Design review: a 74-residue minibinder against a YgjP-like metallopeptidase domain

The target is a YgjP-like metallopeptidase domain-containing protein from unclassified Betaproteobacteria, possibly one domain of a longer chain. Residues in both chains are numbered sequentially.

Target sequence: MRPGRRSVHLHDARLVLCVPEPARHATVRALLVAWLKARTLQMLAPRAAHFAARIGARMPRVAVSNARRQWGVCTADGRIRLSWRLAHLAPELSDYVVAHETAHLVELNHSKRFWRLVESLYPDWRAARQRIRRAGATLPILQEDLP

Starting design: GIVRIEITELPPSPDGRRRVRLSVNNLDILIFVAQFLLSLPDMEVEIITPAGNRHVATRPMSRAELEALVARRR

Computed backbone of the complex, before any changes:
């Protein structure tokens, strides 16, 4: 049996964290962020696999990062790294980020071909891109600076 | 002593809002975690204080706002 064990499920999920006193905010934040990282991977990795299948791309390797300036990144070797801060976006915007990075499995440059791939995965991508730019200016740093 | 933080995911509200129940046996940590959870989109947090009082919050709130909320009688 392991004290402080965390688990997250889509329904009836119960997370119990036990922190010895004095319970510092930094320690609690780290545990909550670890929970969000696990949840982000659980929620979005299947989306990446789904999008990859739709465009005939290879199965991506999805990981979660602490990035503050990038919502996601895709490398030429087929790795997609997603910021846990995507948890602060509306779900449809997170889905757009995943579609965007998955299209990079086929086209690394932001060419017309790349945007055609994105549009095939996410038709309303222009509106989503504008909303992401606005959100990126206001959200991720604020959460780490609270109390 | 041990600070116990319990987060239980509840069925969504009729309007699709995500709901969680938060129980912490330490008021300072309760408010900190509530604020963290309320920073997530479309979140409803049912807050159970150490004294057993129940409060509901549905928007991002500052620490001072949360302190005022949990101090109110329900």

The starting design lays its first strand along the target strand Arg14 to Pro20. Backbone hydrogen bonds join binder Gly1, Val3, Ile5, Ile7 and Glu9 to target Glu21, Val19, Leu17, Leu15 and Ala13. Its first helix covers target helical residues from His25 to Leu36: Ile29, Phe32, Val33, Phe36 and Leu37 supply mostly nonpolar contacts, while Asp28 hydrogen-bonds to His25. Beyond the helix, Leu40 packs against target Leu36 and Ala87, and Pro41 against His88. Two binder arginines sit near like charges: Arg4 by target Arg14, and Arg18 by target Arg39.

None of this has been tested in the lab; the complexes are modelled, and each effect is judged from how a structure prediction model rates the interface. Each variant is compared with the working design, which changes only when a variant is rated better.

1. This variant combines glutamate 6 to aspartate, in the first strand, with arginine 63 to threonine, in the second helix. The calculation sees no real difference, and the working design stays as it is. Asp6 keeps the salt bridge to target Arg14 but loses the packing of the longer side chain. Arg63 only grazes target His25, and Thr63 has no steady contact. Retaining the negative charge probably matters more here than the lost length.

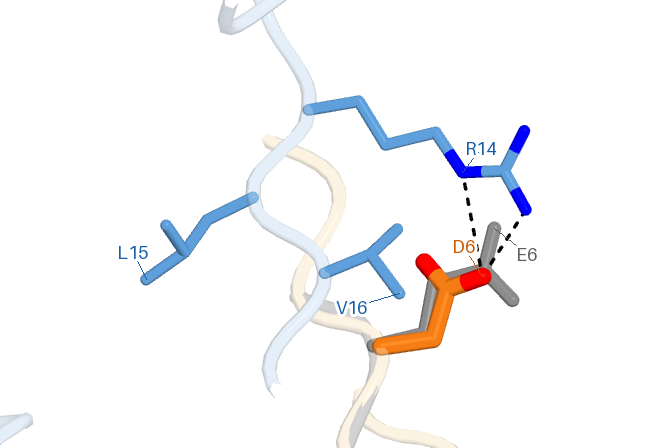
Glutamate 6 to aspartate beside target Arg14, Leu15 and Val16, with the old side chain gray, the new one orange and the target residues blue. The close-ups each come from a single predicted structure, whose polar contacts are dashed; some don't hold up in repeat predictions, and the text doesn't count them.

2. Glutamate 9 to tryptophan, at the end of the first strand, is paired with serine 39 to threonine, near the end of the first helix. Computed binding is essentially unchanged, so neither substitution is kept. Trp9 retains the backbone hydrogen bond and packing at target Ala13 and adds packing on target Trp35. Thr39 gains a hydrogen bond to target His88 and packs on Pro140, but binder Leu37 loses its contact with Trp35. That loss may offset some of the gains.

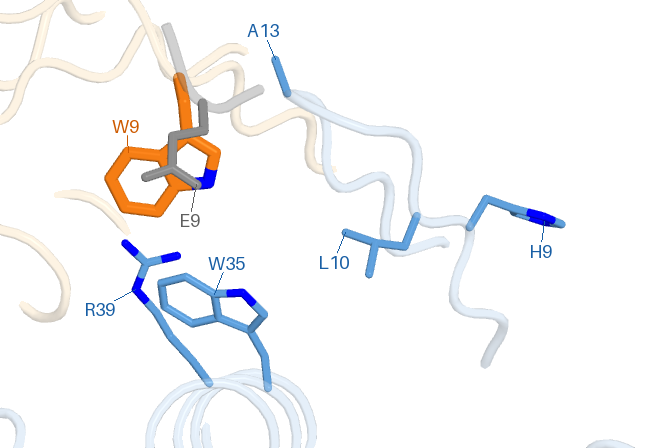
Glutamate 9 to tryptophan, with target His9, Leu10, Ala13, Trp35 and Arg39.

3. Here glutamate 6 to lysine reverses a charge in the strand, and aspartate 28 to glutamate lengthens an acid in the first helix. The pair is predicted to be harmless, though no improvement, and is set aside. Lys6 gives up the salt bridge to target Arg14 and makes only slight contact with Leu15 and Val16. Glu28 keeps the hydrogen bond to target His25 without the packing. The Arg14 salt bridge seems to contribute little, since losing it leaves the rating level.

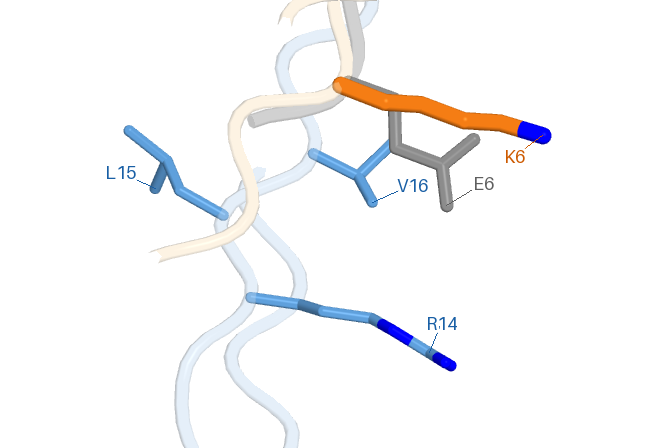
Glutamate 6 to lysine, with target Arg14, Leu15 and Val16.

4. Valine 3 to serine, in the first strand, comes with serine 39 to alanine in the helix. The modelled interaction holds steady, and the working design is retained. Ser3 keeps the backbone hydrogen bond with target Val19 and exchanges packing on Glu21 and Ala23 for a hydrogen bond to Glu21. Ala39 touches target His88 as lightly as serine does. A small polar side chain plausibly suits position 3 because polar Glu21 is within reach.

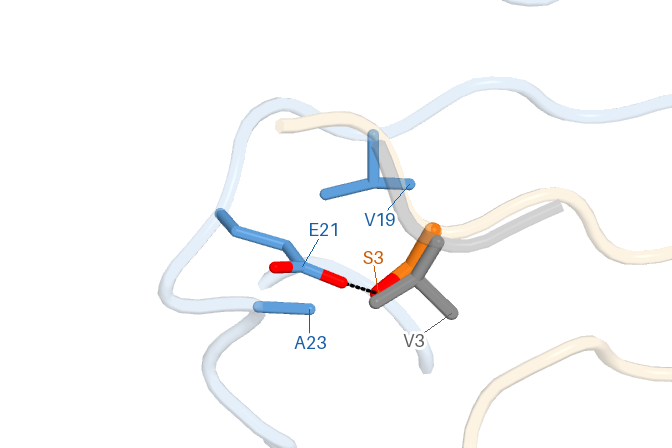
Valine 3 to serine, with target Val19, Glu21 and Ala23.

5. Glycine 1 to lysine and arginine 63 to glutamine change the chain's first residue and the second helix. Predicted affinity is about level, and neither substitution is carried forward. Lys1 keeps the backbone hydrogen bond with target Glu21 and now packs on it as well. Gln63 has no steady contact. Elsewhere, Ile2 gains packing on target Val19 while Asp28 loses its packing on His25. Lysine's positive charge is compatible with Glu21, but no salt bridge appears.

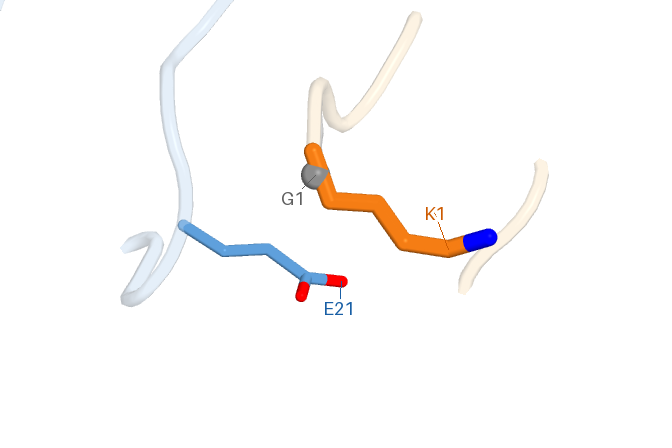
Glycine 1 to lysine, with target Glu21.

6. Isoleucine 2 to threonine and valine 3 to serine make two neighboring strand positions more polar. The calculation is indifferent to the change, and the working design stands. Ile2 packs on target Cys18 and Pro20, whereas Thr2 only brushes Val19, Pro20 and Glu21. Ser3 keeps its backbone hydrogen bond with Val19 but loses the packing on Glu21 and Ala23. The surviving backbone pairing may explain why this end of the strand tolerates smaller, more polar side chains.

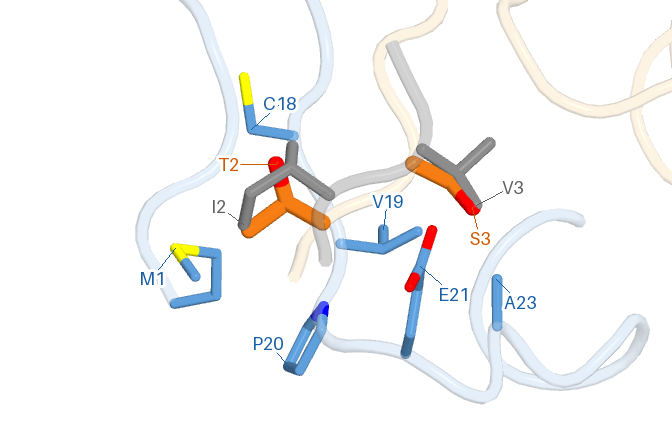
Isoleucine 2 to threonine and valine 3 to serine, with target Met1, Cys18, Val19, Pro20, Glu21 and Ala23.

7. Arginine 18 to glutamate, in the second strand, is joined by serine 39 to arginine, near the helix end. The variant is favored by the calculation, and both substitutions enter the working design. Arg18 lies close to the like charge of target Arg39; Glu18 forms a salt bridge with it instead. Binder Arg39 forms a salt bridge with target Glu144, where Ser39 barely meets His88. Binder Leu40 also gains packing on target Trp35. Better charge matching is the likely reason, but the two substitutions are not separated.

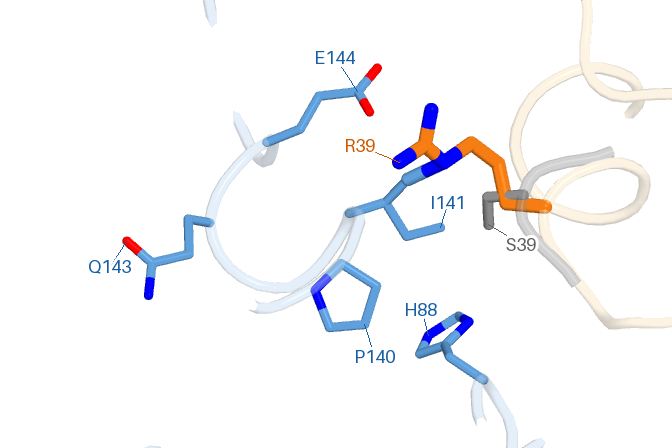
Serine 39 to arginine, with target His88, Pro140, Ile141, Gln143 and Glu144.

8. Valine 20 to methionine, in the second strand, is tested with proline 41 to alanine, in the loop after the first helix. The modelled interaction gets stronger, and both substitutions join the working design. Val20 has no steady target contact, but Met20 packs on target Trp35. Ala41 keeps packing on target His88, adds Leu89, and forms a backbone hydrogen bond with Ala87. Binder Glu9 gains a salt bridge with target Arg39, and binder Arg39 a backbone hydrogen bond to His88. Proline lacks a backbone N-H, so its removal may help the loop pair, though Met20 could equally matter.

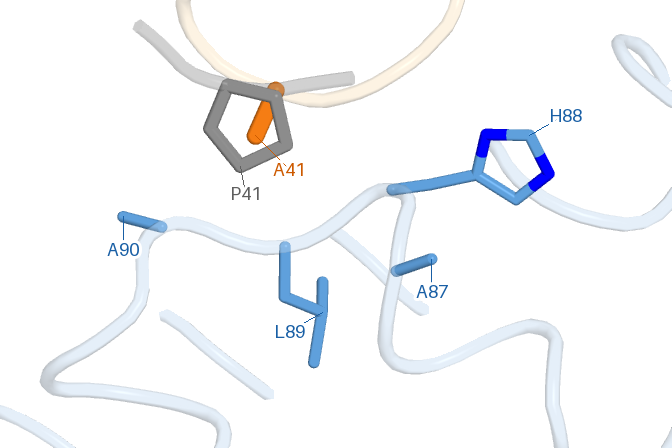
Proline 41 to alanine, with target Ala87, His88, Leu89 and Ala90.

9. Glutamine 35 to leucine and arginine 39 to histidine both alter the first helix. The variant is disfavored by the calculation and is dropped. Gln35 packs on target Pro147, but Leu35 finds no steady contact. Binder Arg39 makes a backbone hydrogen bond to target His88 and packs on Leu146; His39 only grazes His88. Leu40 gains a backbone hydrogen bond to His88 but loses packing on Leu36 and Ala87. Shorter side-chain reach at 39 may contribute, but the pair leaves its share unresolved.

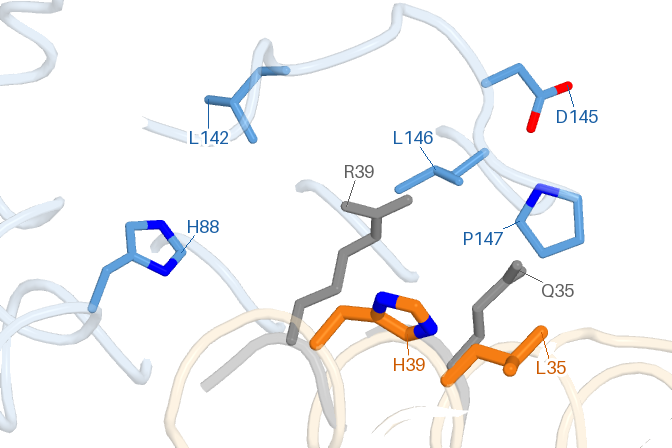
Glutamine 35 to leucine and arginine 39 to histidine, with target His88, Leu142, Asp145, Leu146 and Pro147.

10. Isoleucine 5 to leucine and methionine 20 to leucine each swap one nonpolar side chain for another. Computed binding stays where it was, and the working design is kept. Leu5 retains its backbone hydrogen bond and packing with target Leu17 but loses Val28. Leu20 barely reaches target Trp35, where Met20 packs; binder Ile7 now packs there. Similar nonpolar character probably lets the interface absorb both changes.

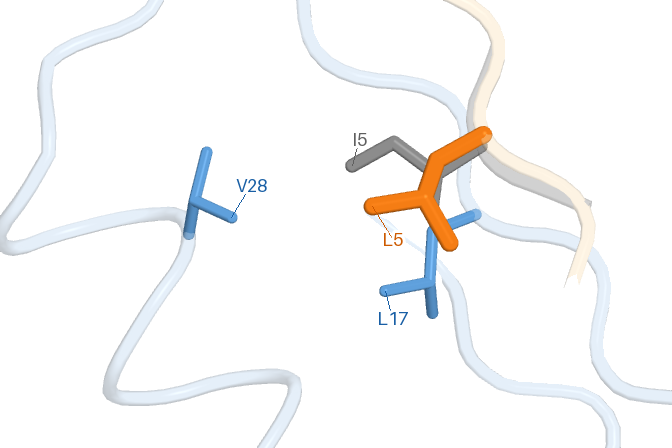
Isoleucine 5 to leucine, with target Leu17 and Val28.

11. Isoleucine 7 to valine, in the central strand, accompanies alanine 41 to glutamate in the loop. Predicted affinity is much lower, and the variant is rejected. Yet Val7 keeps the backbone hydrogen bond and packing with target Leu15. Glu41 keeps the backbone bond to Ala87 and the packing on His88 and Leu89, even adding Ala90. The one listed loss is Leu40's packing on Ala87. These contacts do not explain so large a drop.

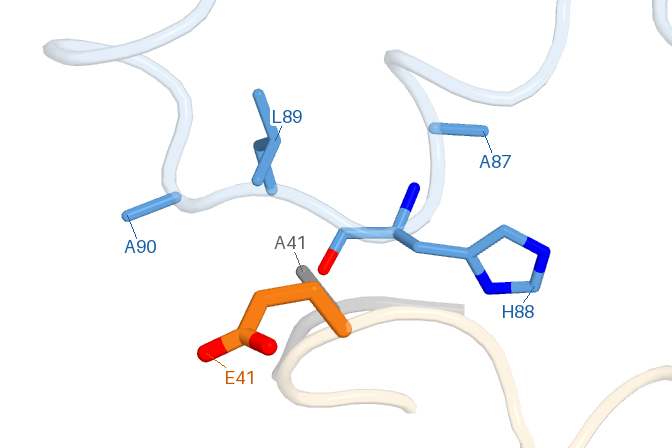
Alanine 41 to glutamate, with target Ala87, His88, Leu89 and Ala90.

12. The same two positions receive isoleucine 7 to methionine and alanine 41 to leucine. This combination is predicted to be harmful, and the working design remains. Met7 holds on to Leu15 and reaches further, to target Leu17, Leu32 and Trp35. Leu41 leaves Ala87, His88 and Leu89 for Trp35, Leu36 and Arg39, losing its backbone hydrogen bond. Binder Arg39 also loses its backbone bond to His88. The bulk of leucine may displace the loop, outweighing the added nonpolar contact.

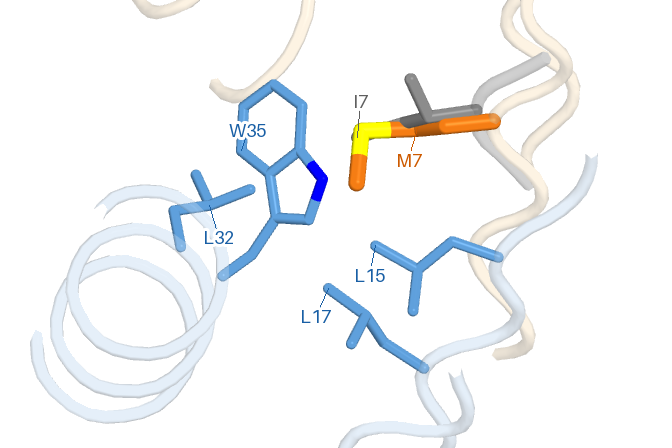
Isoleucine 7 to methionine, with target Leu15, Leu17, Leu32 and Trp35.

13. Phenylalanine 36 to tyrosine and arginine 39 to serine fall on the first helix. The modelled interaction gets weaker, so neither is adopted. Tyr36 still packs on target Leu32 and Leu36 but loses Val33. Ser39 barely contacts target His88, forfeiting the backbone hydrogen bond there and the packing on Leu146. Ile7 gains Trp35, and Leu40 gains His88. Tyrosine's added hydroxyl may fit poorly among nonpolar residues, though the change at 39 could also be responsible.

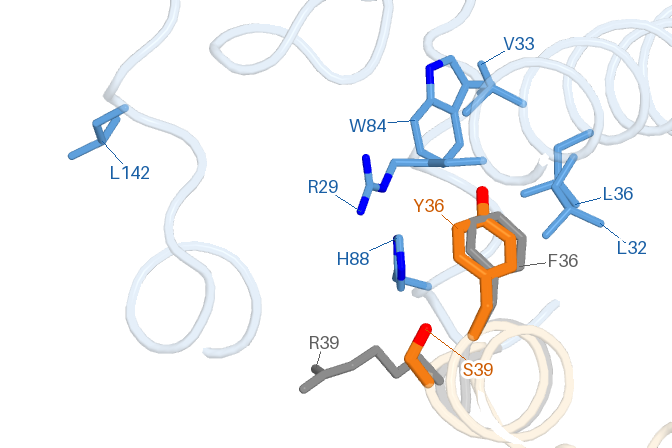
Phenylalanine 36 to tyrosine and arginine 39 to serine, with target Arg29, Leu32, Val33, Leu36, Trp84, His88 and Leu142.

14. Isoleucine 7 to threonine, in the strand, is combined with isoleucine 29 to tryptophan in the facing helix. Computed binding falls sharply, and the pair is discarded. Thr7 replaces packing on target Leu15 with a side-chain hydrogen bond to that residue's backbone. Trp29 adds Arg24 and His25 to its contacts with Ala23 and Val28. Val3 loses Ala23, Asp28 loses packing on His25, and Arg39 loses its backbone bond to His88. Tryptophan's size may disturb its surroundings, but the polar change at 7 is just as open to blame.

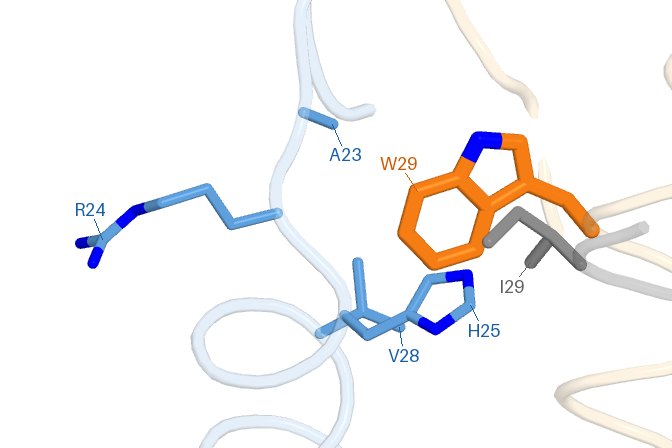
Isoleucine 29 to tryptophan, with target Ala23, Arg24, His25 and Val28.

15. Isoleucine 7 to phenylalanine adds an aromatic ring to the strand, while phenylalanine 36 to glutamate puts a charge on the helix. The calculation strongly disfavors the variant, which goes no further. Phe7 packs on target Leu15, Leu17, Leu32 and Trp35. Glu36 gains a salt bridge with target Arg29 but keeps only Leu32 of its three nonpolar contacts. Binder Arg4 and Ile5 lose packing on Val16 and Leu17. A charge among leucines and valine is a plausible cost, not an isolated one.

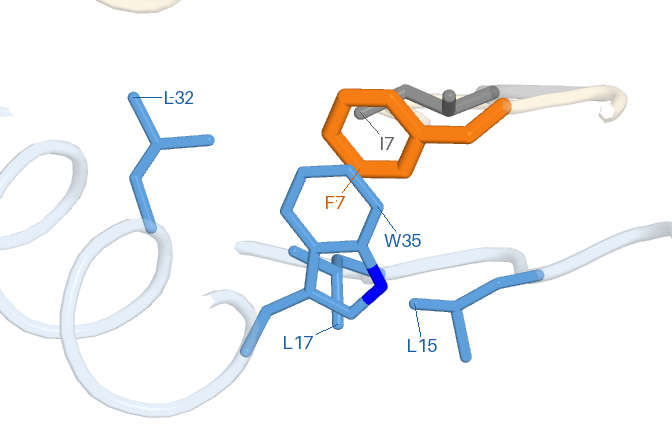
Isoleucine 7 to phenylalanine, with target Leu15, Leu17, Leu32 and Trp35.

16. Isoleucine 2 to tyrosine and glutamate 6 to lysine return to the first strand. The change is predicted to be harmless, but it earns no place in the working design. Tyr2 keeps packing on target Cys18 and Pro20 and adds Val19. Lys6 loses the salt bridge to target Arg14 and only skims Leu15 and Val16, while Ile7 gains Trp35. Tyrosine's larger aromatic surface may compensate for the lost charge pair.

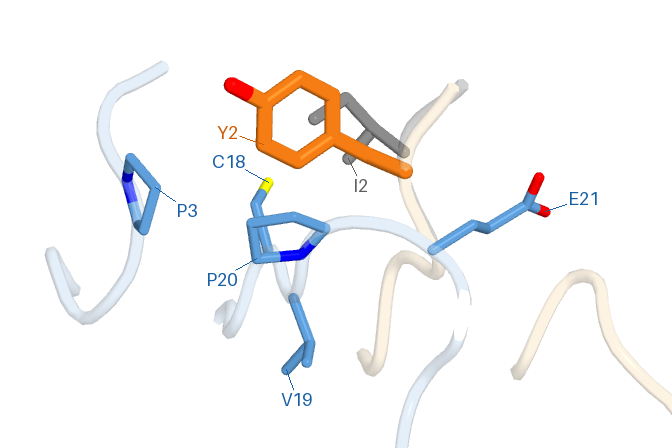
Isoleucine 2 to tyrosine, with target Pro3, Cys18, Val19, Pro20 and Glu21.

17. Glutamate 18 to isoleucine, in the second strand, is paired with leucine 40 to tyrosine in the loop. Predicted affinity is lower, and the working design is unchanged. Ile18 loses the salt bridge with target Arg39 and barely touches it. Tyr40 swaps packing on Leu36 and Ala87 for packing and a backbone hydrogen bond at His88. The backbone bonds from binder Arg39 to His88 and from Ala41 to Ala87 disappear. Loss of the opposite charge at 18 is one likely contributor; the altered loop is another.

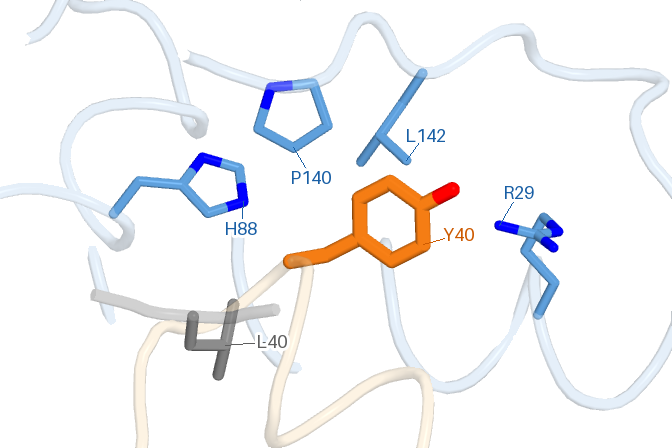
Leucine 40 to tyrosine, with the old binder laid onto the new pose and target Arg29, His88, Pro140 and Leu142.

18. Glutamine 35 to methionine and arginine 63 to lysine alter the two helices. The calculation registers no meaningful shift, and the working design is left alone. Met35 keeps packing on target Pro147 and adds Leu146. Lys63 makes no steady contact, much like the arginine it replaces. Ile7 gains Trp35, while Asp28 loses packing on His25. Methionine's flexible nonpolar side chain plausibly substitutes for glutamine at this edge.

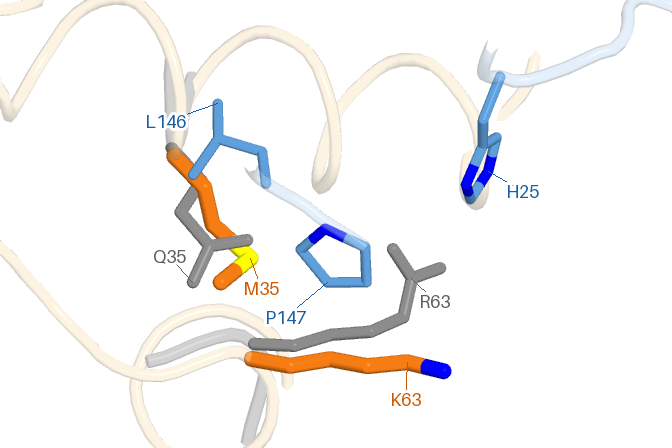
Glutamine 35 to methionine and arginine 63 to lysine, with target His25, Leu146 and Pro147.

The best design overall is therefore the variant from paragraph 8. It carries arginine 18 to glutamate, valine 20 to methionine, serine 39 to arginine and proline 41 to alanine, and its predicted binding is far better than the starting design's. The salt bridge from binder Arg39 to target Glu144 is absent from its final contacts; that arginine instead packs on Leu146 and bonds to His88 through its backbone.

Final design: GIVRIEITELPPSPDGRERMRLSVNNLDILIFVAQFLLRLADMEVEIITPAGNRHVATRPMSRAELEALVARRR

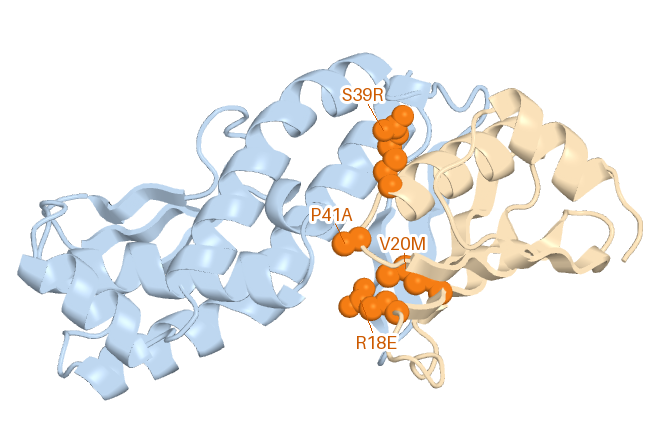
The whole final complex, with the target pale blue, the binder pale orange and the side chains that differ from the start shown as orange spheres.

What this target wants, as far as the predictions show, is a strand paired along Ala13 to Glu21 and a nonpolar helix face against Val28, Leu32, Val33 and Leu36. They favor keeping isoleucine at 7: valine, methionine, threonine and phenylalanine all appear in weaker variants, though always beside another change. Phenylalanine at 36 also looks worth keeping, with tyrosine and glutamate under the same caveat. Near target Arg39, the predictions favor an acid at 18 and disfavor arginine or isoleucine, again without isolating the position. Methionine at 20 can cover Trp35, and leucine seems tolerable there.

At the helix end, arginine at 39 and a small alanine at 41 belong to the favored design; replacements there coincide with losses, but never alone. Leucine at 40 and isoleucine at 29 are prudent choices for the same reason. Positions 1, 2, 3, 5, 6, 28 and 63 tolerate the changes tried, so they offer room for other needs. The predictions advise against like charges near Arg39, charge or extra polarity in the nonpolar helix face, and bulk in the loop beside Ala87 and His88. They also show that added contacts alone do not guarantee a stronger predicted interface.